Mutations in a minibinder against a YdeI/OmpD-associated family protein

The target was a YdeI/OmpD-associated family protein from Bacteroidota.

Target sequence: MIKTENFDRVEIASIEELHSWLLKNHEQAESIWLVTYKKNQPEKYVSRWDVLDELICFGWIDGIRRKLDDQRTMQLISKRKVEHWAKTYKERAKKLINEGRMHDSGMASIERSKSSGL

Starting binder sequence: MSIAEKVVDFMLYLIEQGDKKAAVSFFNLVQATAKKDPSLFPNDGDDDDDAEVSARNLINFLRDLMLSFLSQ

Predicted complex (target, then binder):
């Protein structure tokens, strides 16, 4: 039985580490728990909005969160499988395109969304 | 285990069973519940997310799983 508690964990201490992980792994089908540090660890803290922007850049989506410990939290993330785009994702994608941050895999996800009419 | 985790695990179970009708019915129930009261899917992550953001993330993730399953 597939259960969320058994998904692999990937820990980052900076947004640059997430970017590097996505460069290598953005095509994987498996979901993972992205482990990040909370605000009480300010040198390692990564905001949810920075995470979301990186995910959009590579055609990934964010999901539920789980507490890990007093210093760390984790969020389920996965490659986007279908071209249904929430308003928040659309608004941030436009900003990311204008900033020149969007990667080919993120653009492909946007193009699939436009073709499907979703 | 949080309520949100249990919800995702149940969708994964329905997908494993191949039960598309149950997956759709379950998604519709969760979506309607979150619309009425998003605080039923609390953010366990100890960050600044409010209940509406947490519920939205759950629904978006479930929808992606369900629609992918339906397309098989």
């Amino acid at each position: 039985m597939i259960k969320t508690e058994n998904f692999d964990r990937v820990e980052i201490a900076s947004i640059e580490e997430l970017h590097s992980w996505l460069l290598k792994n953005h095509e994987q089908a498996e979901s993972i728990w992205l482990v990040t540090y909370k605000k009480n660890q300010p040198e390692k803290y990564v905001s949810r909005w920075d995470v979301l922007d990186e995910l959009i850049c590579f055609g990934w989506i964010d999901g539920i969160r789980r507490k890990l410990d007093d210093q760390r939290t984790m969020q389920l993330i996965s490659k986007r499988k279908v071209e249904h785009w929430a308003k928040t994702y659309k608004e941030r994608a436009k900003k990311l395109i204008n900033e020149g941050r969007m990667h080919d895999s993120g653009m492909a996800s946007i193009e699939r969304s436009k073709s499907s009419g979703l | 285990m949080s309520i949100a985790e249990k919800v995702v695990d149940f969708m994964l179970y329905l997908i494993e069973q191949g039960d598309k009708k149950a997956a759709v019915s379950f998604f519709n129930l969760v979506q309607a519940t979150a619309k009425k009261d998003p605080s039923l899917f609390p953010n366990d992550g100890d960050d600044d997310d409010d209940a509406e953001v947490s519920a939205r993330n759950l629904i978006n993730f479930l929808r992606d799983l369900m629609l992918s399953f339906l397309s098989q």

All complexes described here were modeled, and the binding outcomes are predictions drawn from those models, not measurements.

The first mutant, E16D in helix 1 of the binder, was predicted to be tolerated. E16 had rested against target M1 and I2 and hydrogen-bonded to the I2 backbone, whereas the shorter aspartate only grazed M1. That hydrogen bond appeared dispensable, and the starting design was kept.

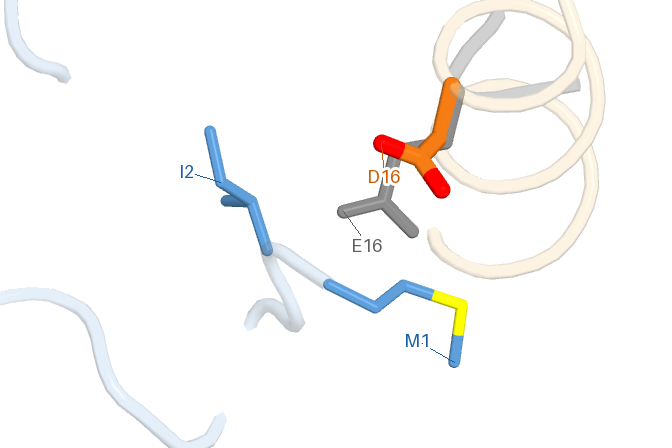
E16D beside target M1 and I2, with the old side chain in gray, the new one in orange and target residues in blue. The close-ups each come from a single predicted structure, whose polar contacts are dashed; a bond that most other predictions lack is treated as absent in the text.

A4D and E5M, made together in helix 1, left predicted binding about the same. Binder E5 had lain against target I64 and R66, forming a salt bridge with the arginine. Methionine gave up the bridge but extended its contacts to target T4, E5 and W33. Meanwhile, binder D4 kept the alanine's contact with I64 and paired with R66, so moving the charge may have offset the loss. Neither mutation was kept.

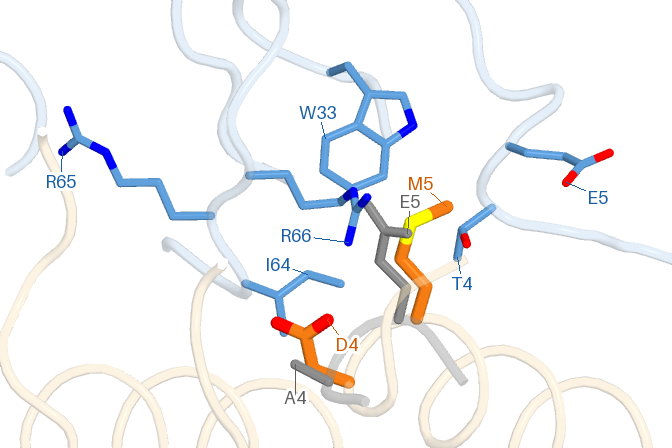
A4D and E5M with target T4, E5, W33, I64 and R66.

D49R in the binder's acidic loop and V53M in helix 3 were jointly tolerated by the calculation. D49 had formed salt bridges with target R48 and R65, while arginine found no stable partner. V53 had only brushed target R48, and the longer methionine reached target W49. Either this contact compensated or the bridges contributed little. The starting design stayed in place.

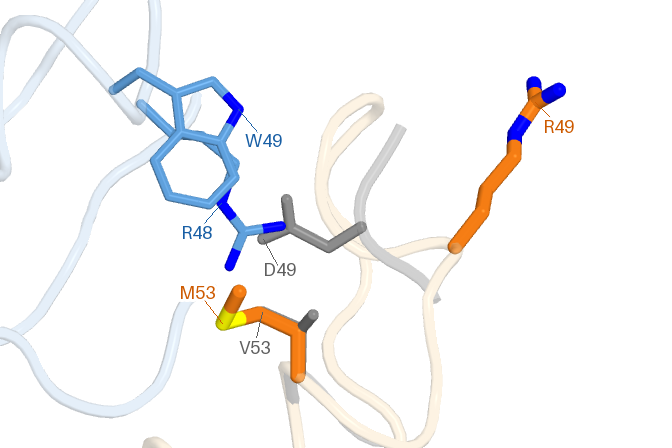
D49R and V53M near target R48 and W49, with the old binder overlaid on the new pose.

D44E, in the same loop, made no appreciable difference to predicted binding and was not adopted. D44 had lain against target R66 and shared a backbone hydrogen bond with K67, but glutamate made only glancing contact with R65 and K67. Salt bridges from binder D46 to target K38 and from binder D47 to target R65 also disappeared, suggesting that the loop's exact pairings mattered little.

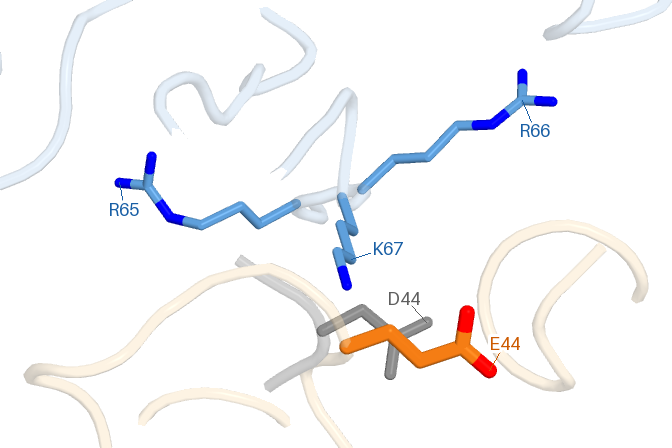
D44E beside target R65, R66 and K67.

N57T in helix 3 was predicted to strengthen binding. Asparagine had contacted target G63, and threonine lay against both D62 and G63. Glycine leaves the backbone of this target strand exposed, and a compact, branched side chain with a methyl group may have fitted it more closely. This mutant became the best design so far.

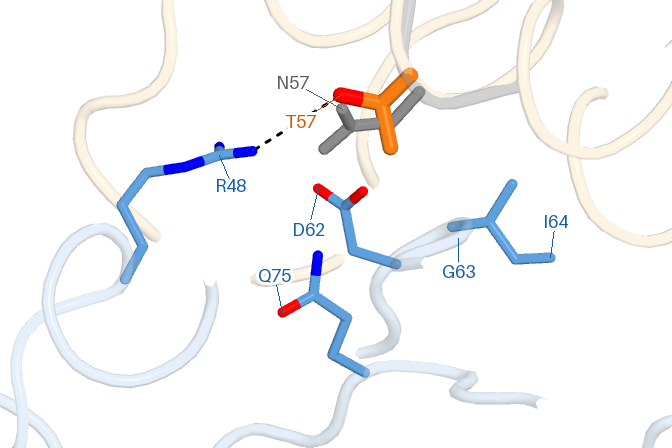
N57T with target D62, G63, I64 and Q75.

Combining D9T in helix 1 with the reversion T57N made predicted binding much weaker. Binder D9 had contacted target K3 and T4 and hydrogen-bonded to the backbone and side chain of T4. Threonine lost these bonds and only skimmed I2 and T4, while N57 gave up the contact with target D62. The reversion undid a known predicted gain, so the drop could not be assigned to D9T alone. The N57T design was retained.

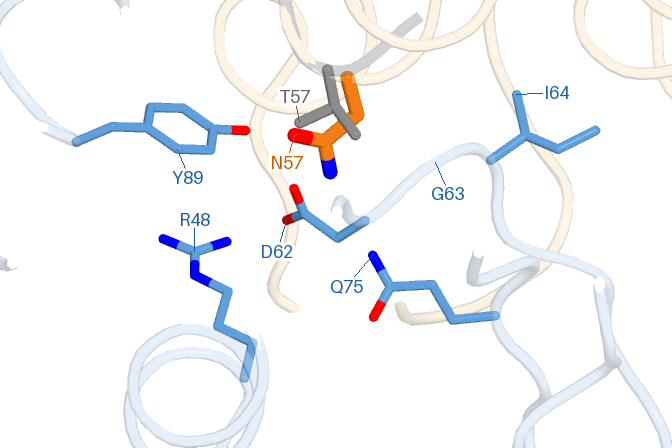
T57N with target D62, G63, I64 and Q75.

The mutant carrying D9L and D46N was a far poorer predicted binder and was discarded. Leucine's side chain cannot hydrogen-bond, and it sat only loosely by target I2, K3 and T4. Binder V8 also lost contact with target T4 and I64. In the loop, D46 had no steady partner in the best design so far, and asparagine merely brushed target R65. Position 9 was therefore the likelier cause, though it was not tested alone.

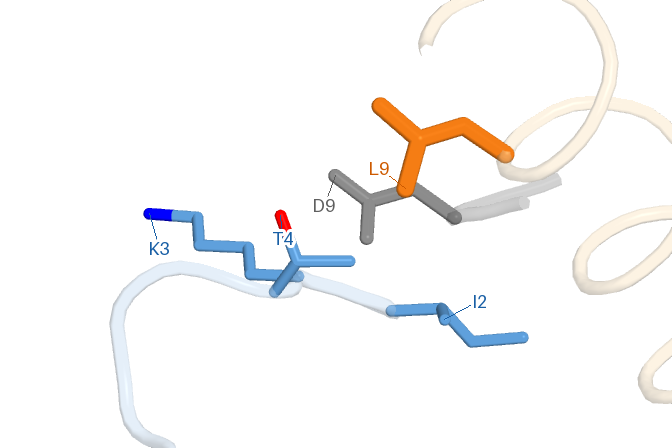
D9L beside target I2, K3 and T4.

D48L in the loop and D64L in helix 3 were strongly disfavored by the calculation as a pair, and neither was kept. L48 lost the aspartate's salt bridge with target K39 and found no replacement. L64 fitted against target I61, R80, K81 and V82, but could not reproduce the hydrogen bonds from D64 to the K81 and V82 backbone. Covering backbone polar groups without bonding to them may have been costly, although the loop mutation could also have contributed.

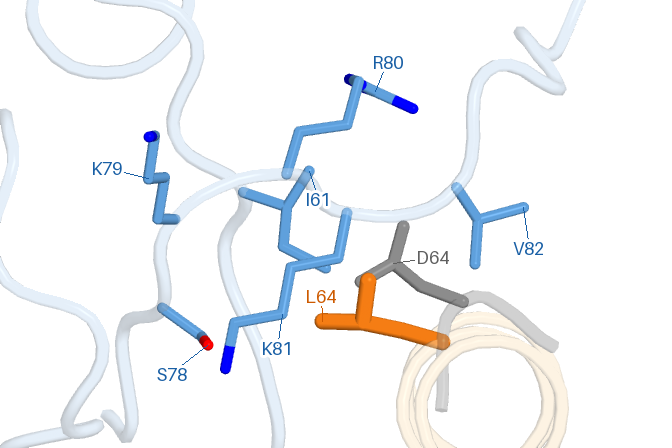
D64L with target I61, R80, K81 and V82.

L12A in helix 1 was predicted to weaken binding. In the best design so far, leucine rested on target F7, whereas alanine contacted I2 and no longer reached the aromatic ring. The small side chain probably left this hydrophobic patch underfilled, and leucine was retained.

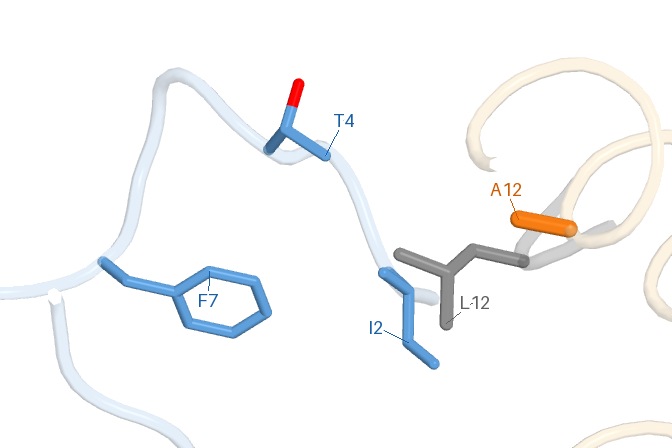
L12A with target I2, T4 and F7.

With M1A at the binder's N-terminus, predicted binding was essentially unchanged. Methionine had made only marginal contact with target E5, and alanine made no lasting contact, so there was little to lose. The mutation was not carried forward.

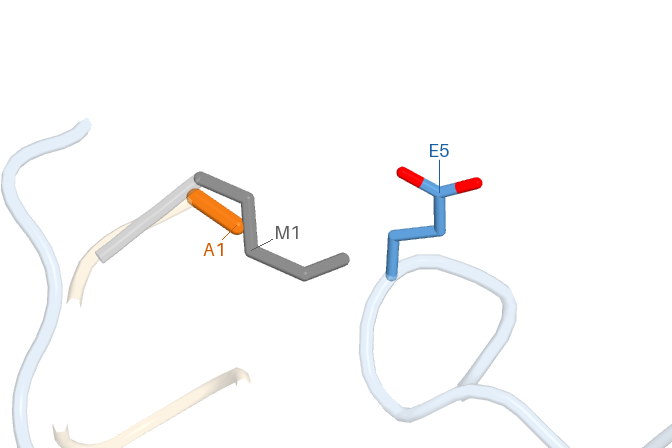
Binder M1A near target E5.

R63K in helix 3 was predicted to be tolerated but was not adopted. Lysine lay against target H84 as arginine had. Both are long and positively charged, and the guanidinium group itself did not seem necessary.

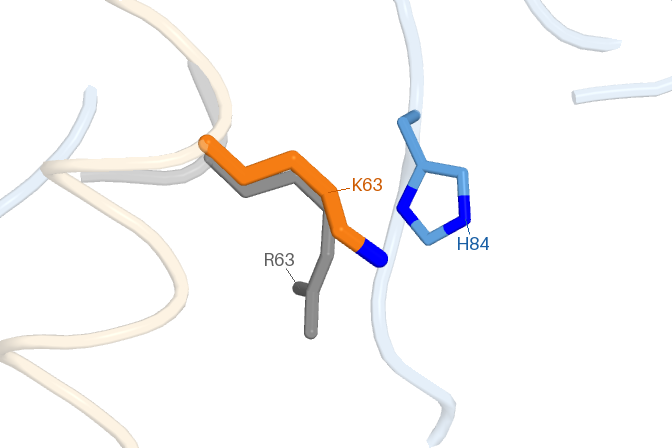
R63K beside target H84.

D9K together with Y13E, both in helix 1, was predicted to be severely damaging. Lysine still touched target T4 and formed a salt bridge with target E5, but the aspartate's hydrogen bonds to T4 were gone. Glutamate at position 13 lost the tyrosine's contact with target M1. Binder E5 also came close to the like-charged target E5, and binder L58 left target I64. The result again pointed to the hydrogen bonds at position 9, without excluding a role for Y13E. Both mutations were dropped.

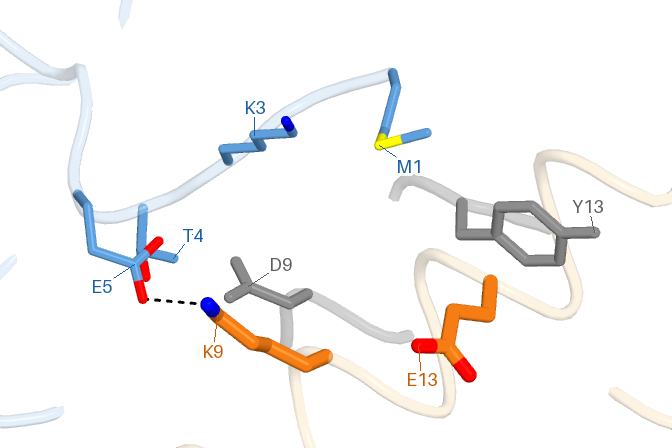
D9K and Y13E with target M1, K3, T4 and E5.

Predicted binding was weaker with M1Y in the binder, and methionine stayed. Where methionine had hardly engaged the target, tyrosine hydrogen-bonded to target E5 and lay against R66. Elsewhere, the backbone of binder G45 lost its hydrogen bond to target T73. These contacts did not clearly explain the decline.

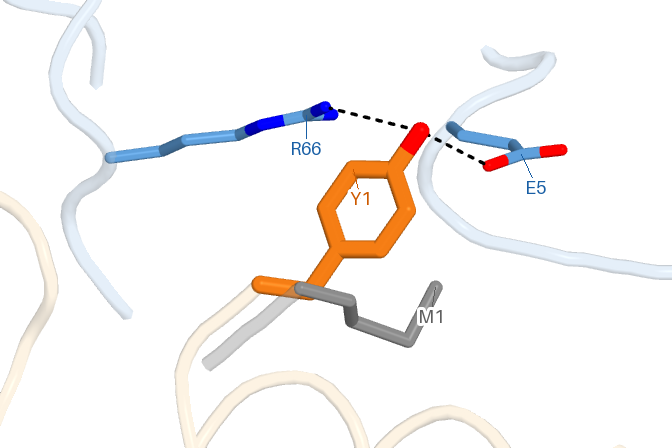
Binder M1Y with target E5 and R66.

R63G gave a poorer predicted binder and was set aside. Glycine removed the contact with target H84 that arginine and lysine had both provided, and the bond from binder G45 to target T73 was also absent. Glycine tends to destabilize helices, so the cost may have come from a looser helix 3 as well as from the missing contact.

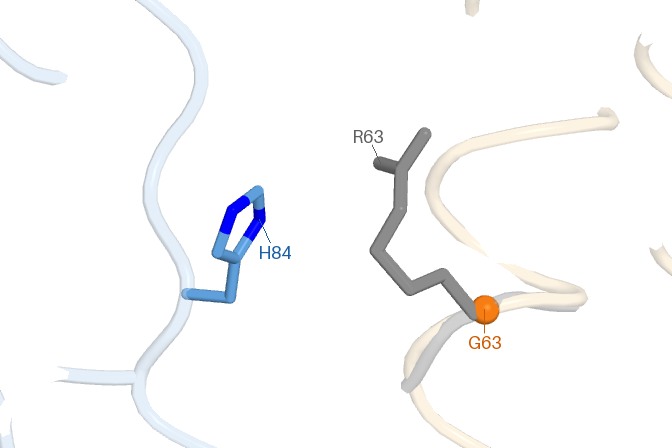
R63G beside target H84.

L12Y in helix 1 and F61W in helix 3 were together predicted to be advantageous. Tyrosine kept the leucine's contact with target F7 and added I2 and T4. Tryptophan kept the phenylalanine's contacts with target I61, G63, L76 and S78 and spread onto S31, D62 and I77. Binder D64 also gained a salt bridge with target K81. The larger aromatic side chains plausibly covered these partly hydrophobic surfaces more fully, though their contributions were not separated. This mutant, which also carried N57T, became the best design so far.

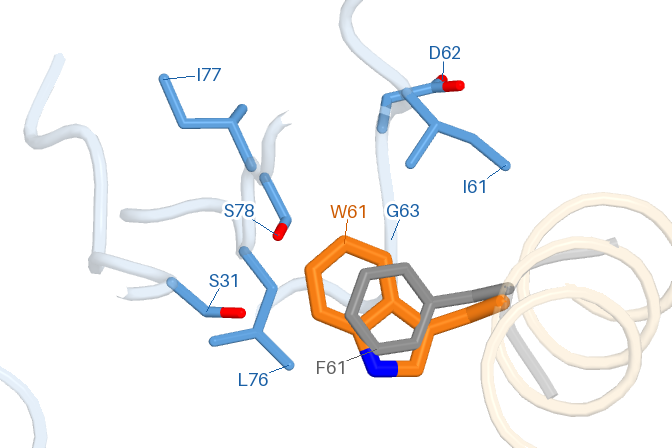
F61W with target S31, I61, D62, G63, L76, I77 and S78.

D9N with I59V left predicted binding at about the same level, and neither was adopted. Unlike threonine, leucine and lysine, asparagine preserved the hydrogen bonds to the backbone and side chain of target T4. This suggested that position 9 depended more on shape and hydrogen bonding than on negative charge. At position 59 in helix 3, neither isoleucine nor valine steadily contacted the target.

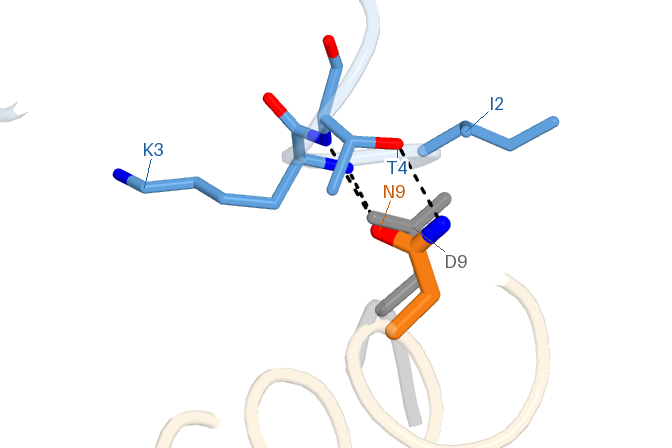
D9N beside target I2, K3 and T4.

D64H was neutral in the calculation and was not kept. Histidine lost the salt bridge with target K81 and the hydrogen bond to the V82 backbone, but it still bonded to the K81 backbone and lay against I61, R80, K81 and V82. Leucine had touched the same residues without that bond, so a polar group may be what mattered here, although the leucine mutant also differed at other positions.

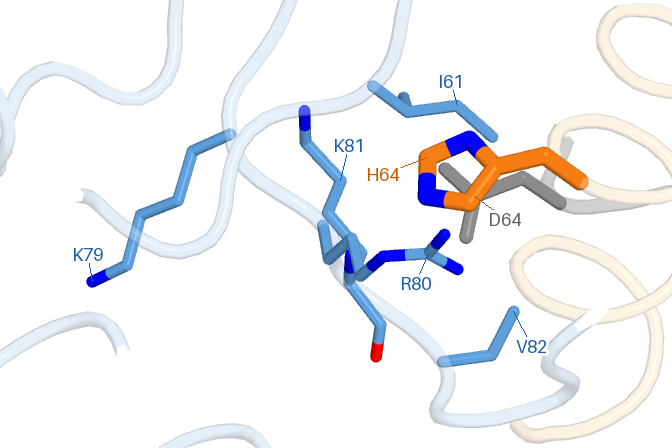
D64H with target I61, R80, K81 and V82.

N43D in the loop neither strengthened nor weakened predicted binding appreciably. Aspartate kept the asparagine's contact with target R65 and added a hydrogen bond to its backbone, as did the backbone of binder D44. The bond from binder G45 to target T73 was lost, so the loop may simply have exchanged one attachment for another. N43 was retained.

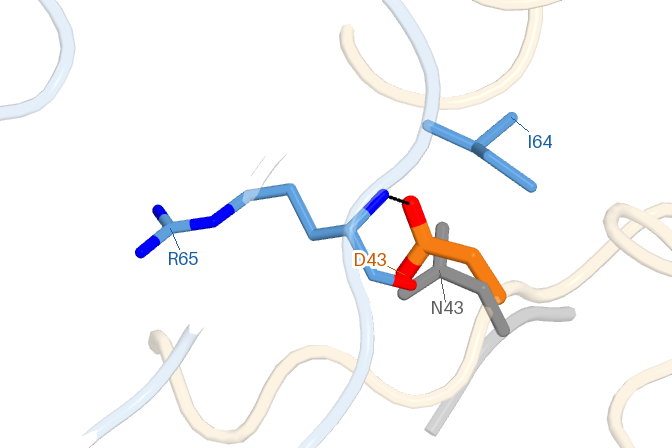
N43D beside target I64 and R65.

The best design overall carried L12Y, N57T and F61W. It was a far better predicted binder than the starting design, and its interface was modeled with confidence.

Final binder sequence: MSIAEKVVDFMYYLIEQGDKKAAVSFFNLVQATAKKDPSLFPNDGDDDDDAEVSARTLINWLRDLMLSFLSQ

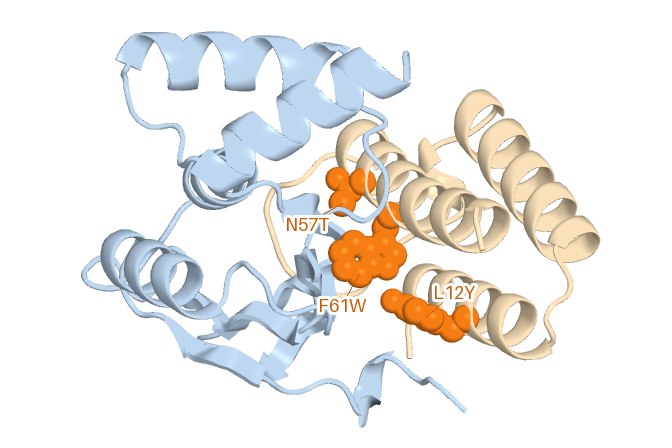
The final complex, with the target in pale blue, the binder in pale orange and the side chains that differ from the start as orange spheres.

Against this target, the predictions favored close packing on the strand around G63, with threonine at binder position 57. They also favored tryptophan at 61, spanning target I61 to S78, together with tyrosine at 12 over target I2, T4 and F7. Position 9 appeared to need aspartate or asparagine to hydrogen-bond with target T4. Position 64 accepted aspartate or histidine, each able to bond to the target K81 backbone, and position 63 accepted arginine or lysine against target H84. The acidic loop facing the target's basic residues tolerated several rearrangements, none with a predicted gain.

The calculation disfavored alanine at binder position 12, glycine at 63 and tyrosine at 1. The largest predicted losses came from double mutants that removed the side-chain hydrogen bonds at position 9 or 64, so the predictions favored preserving those bonds even when a replacement offered more packing or a new salt bridge.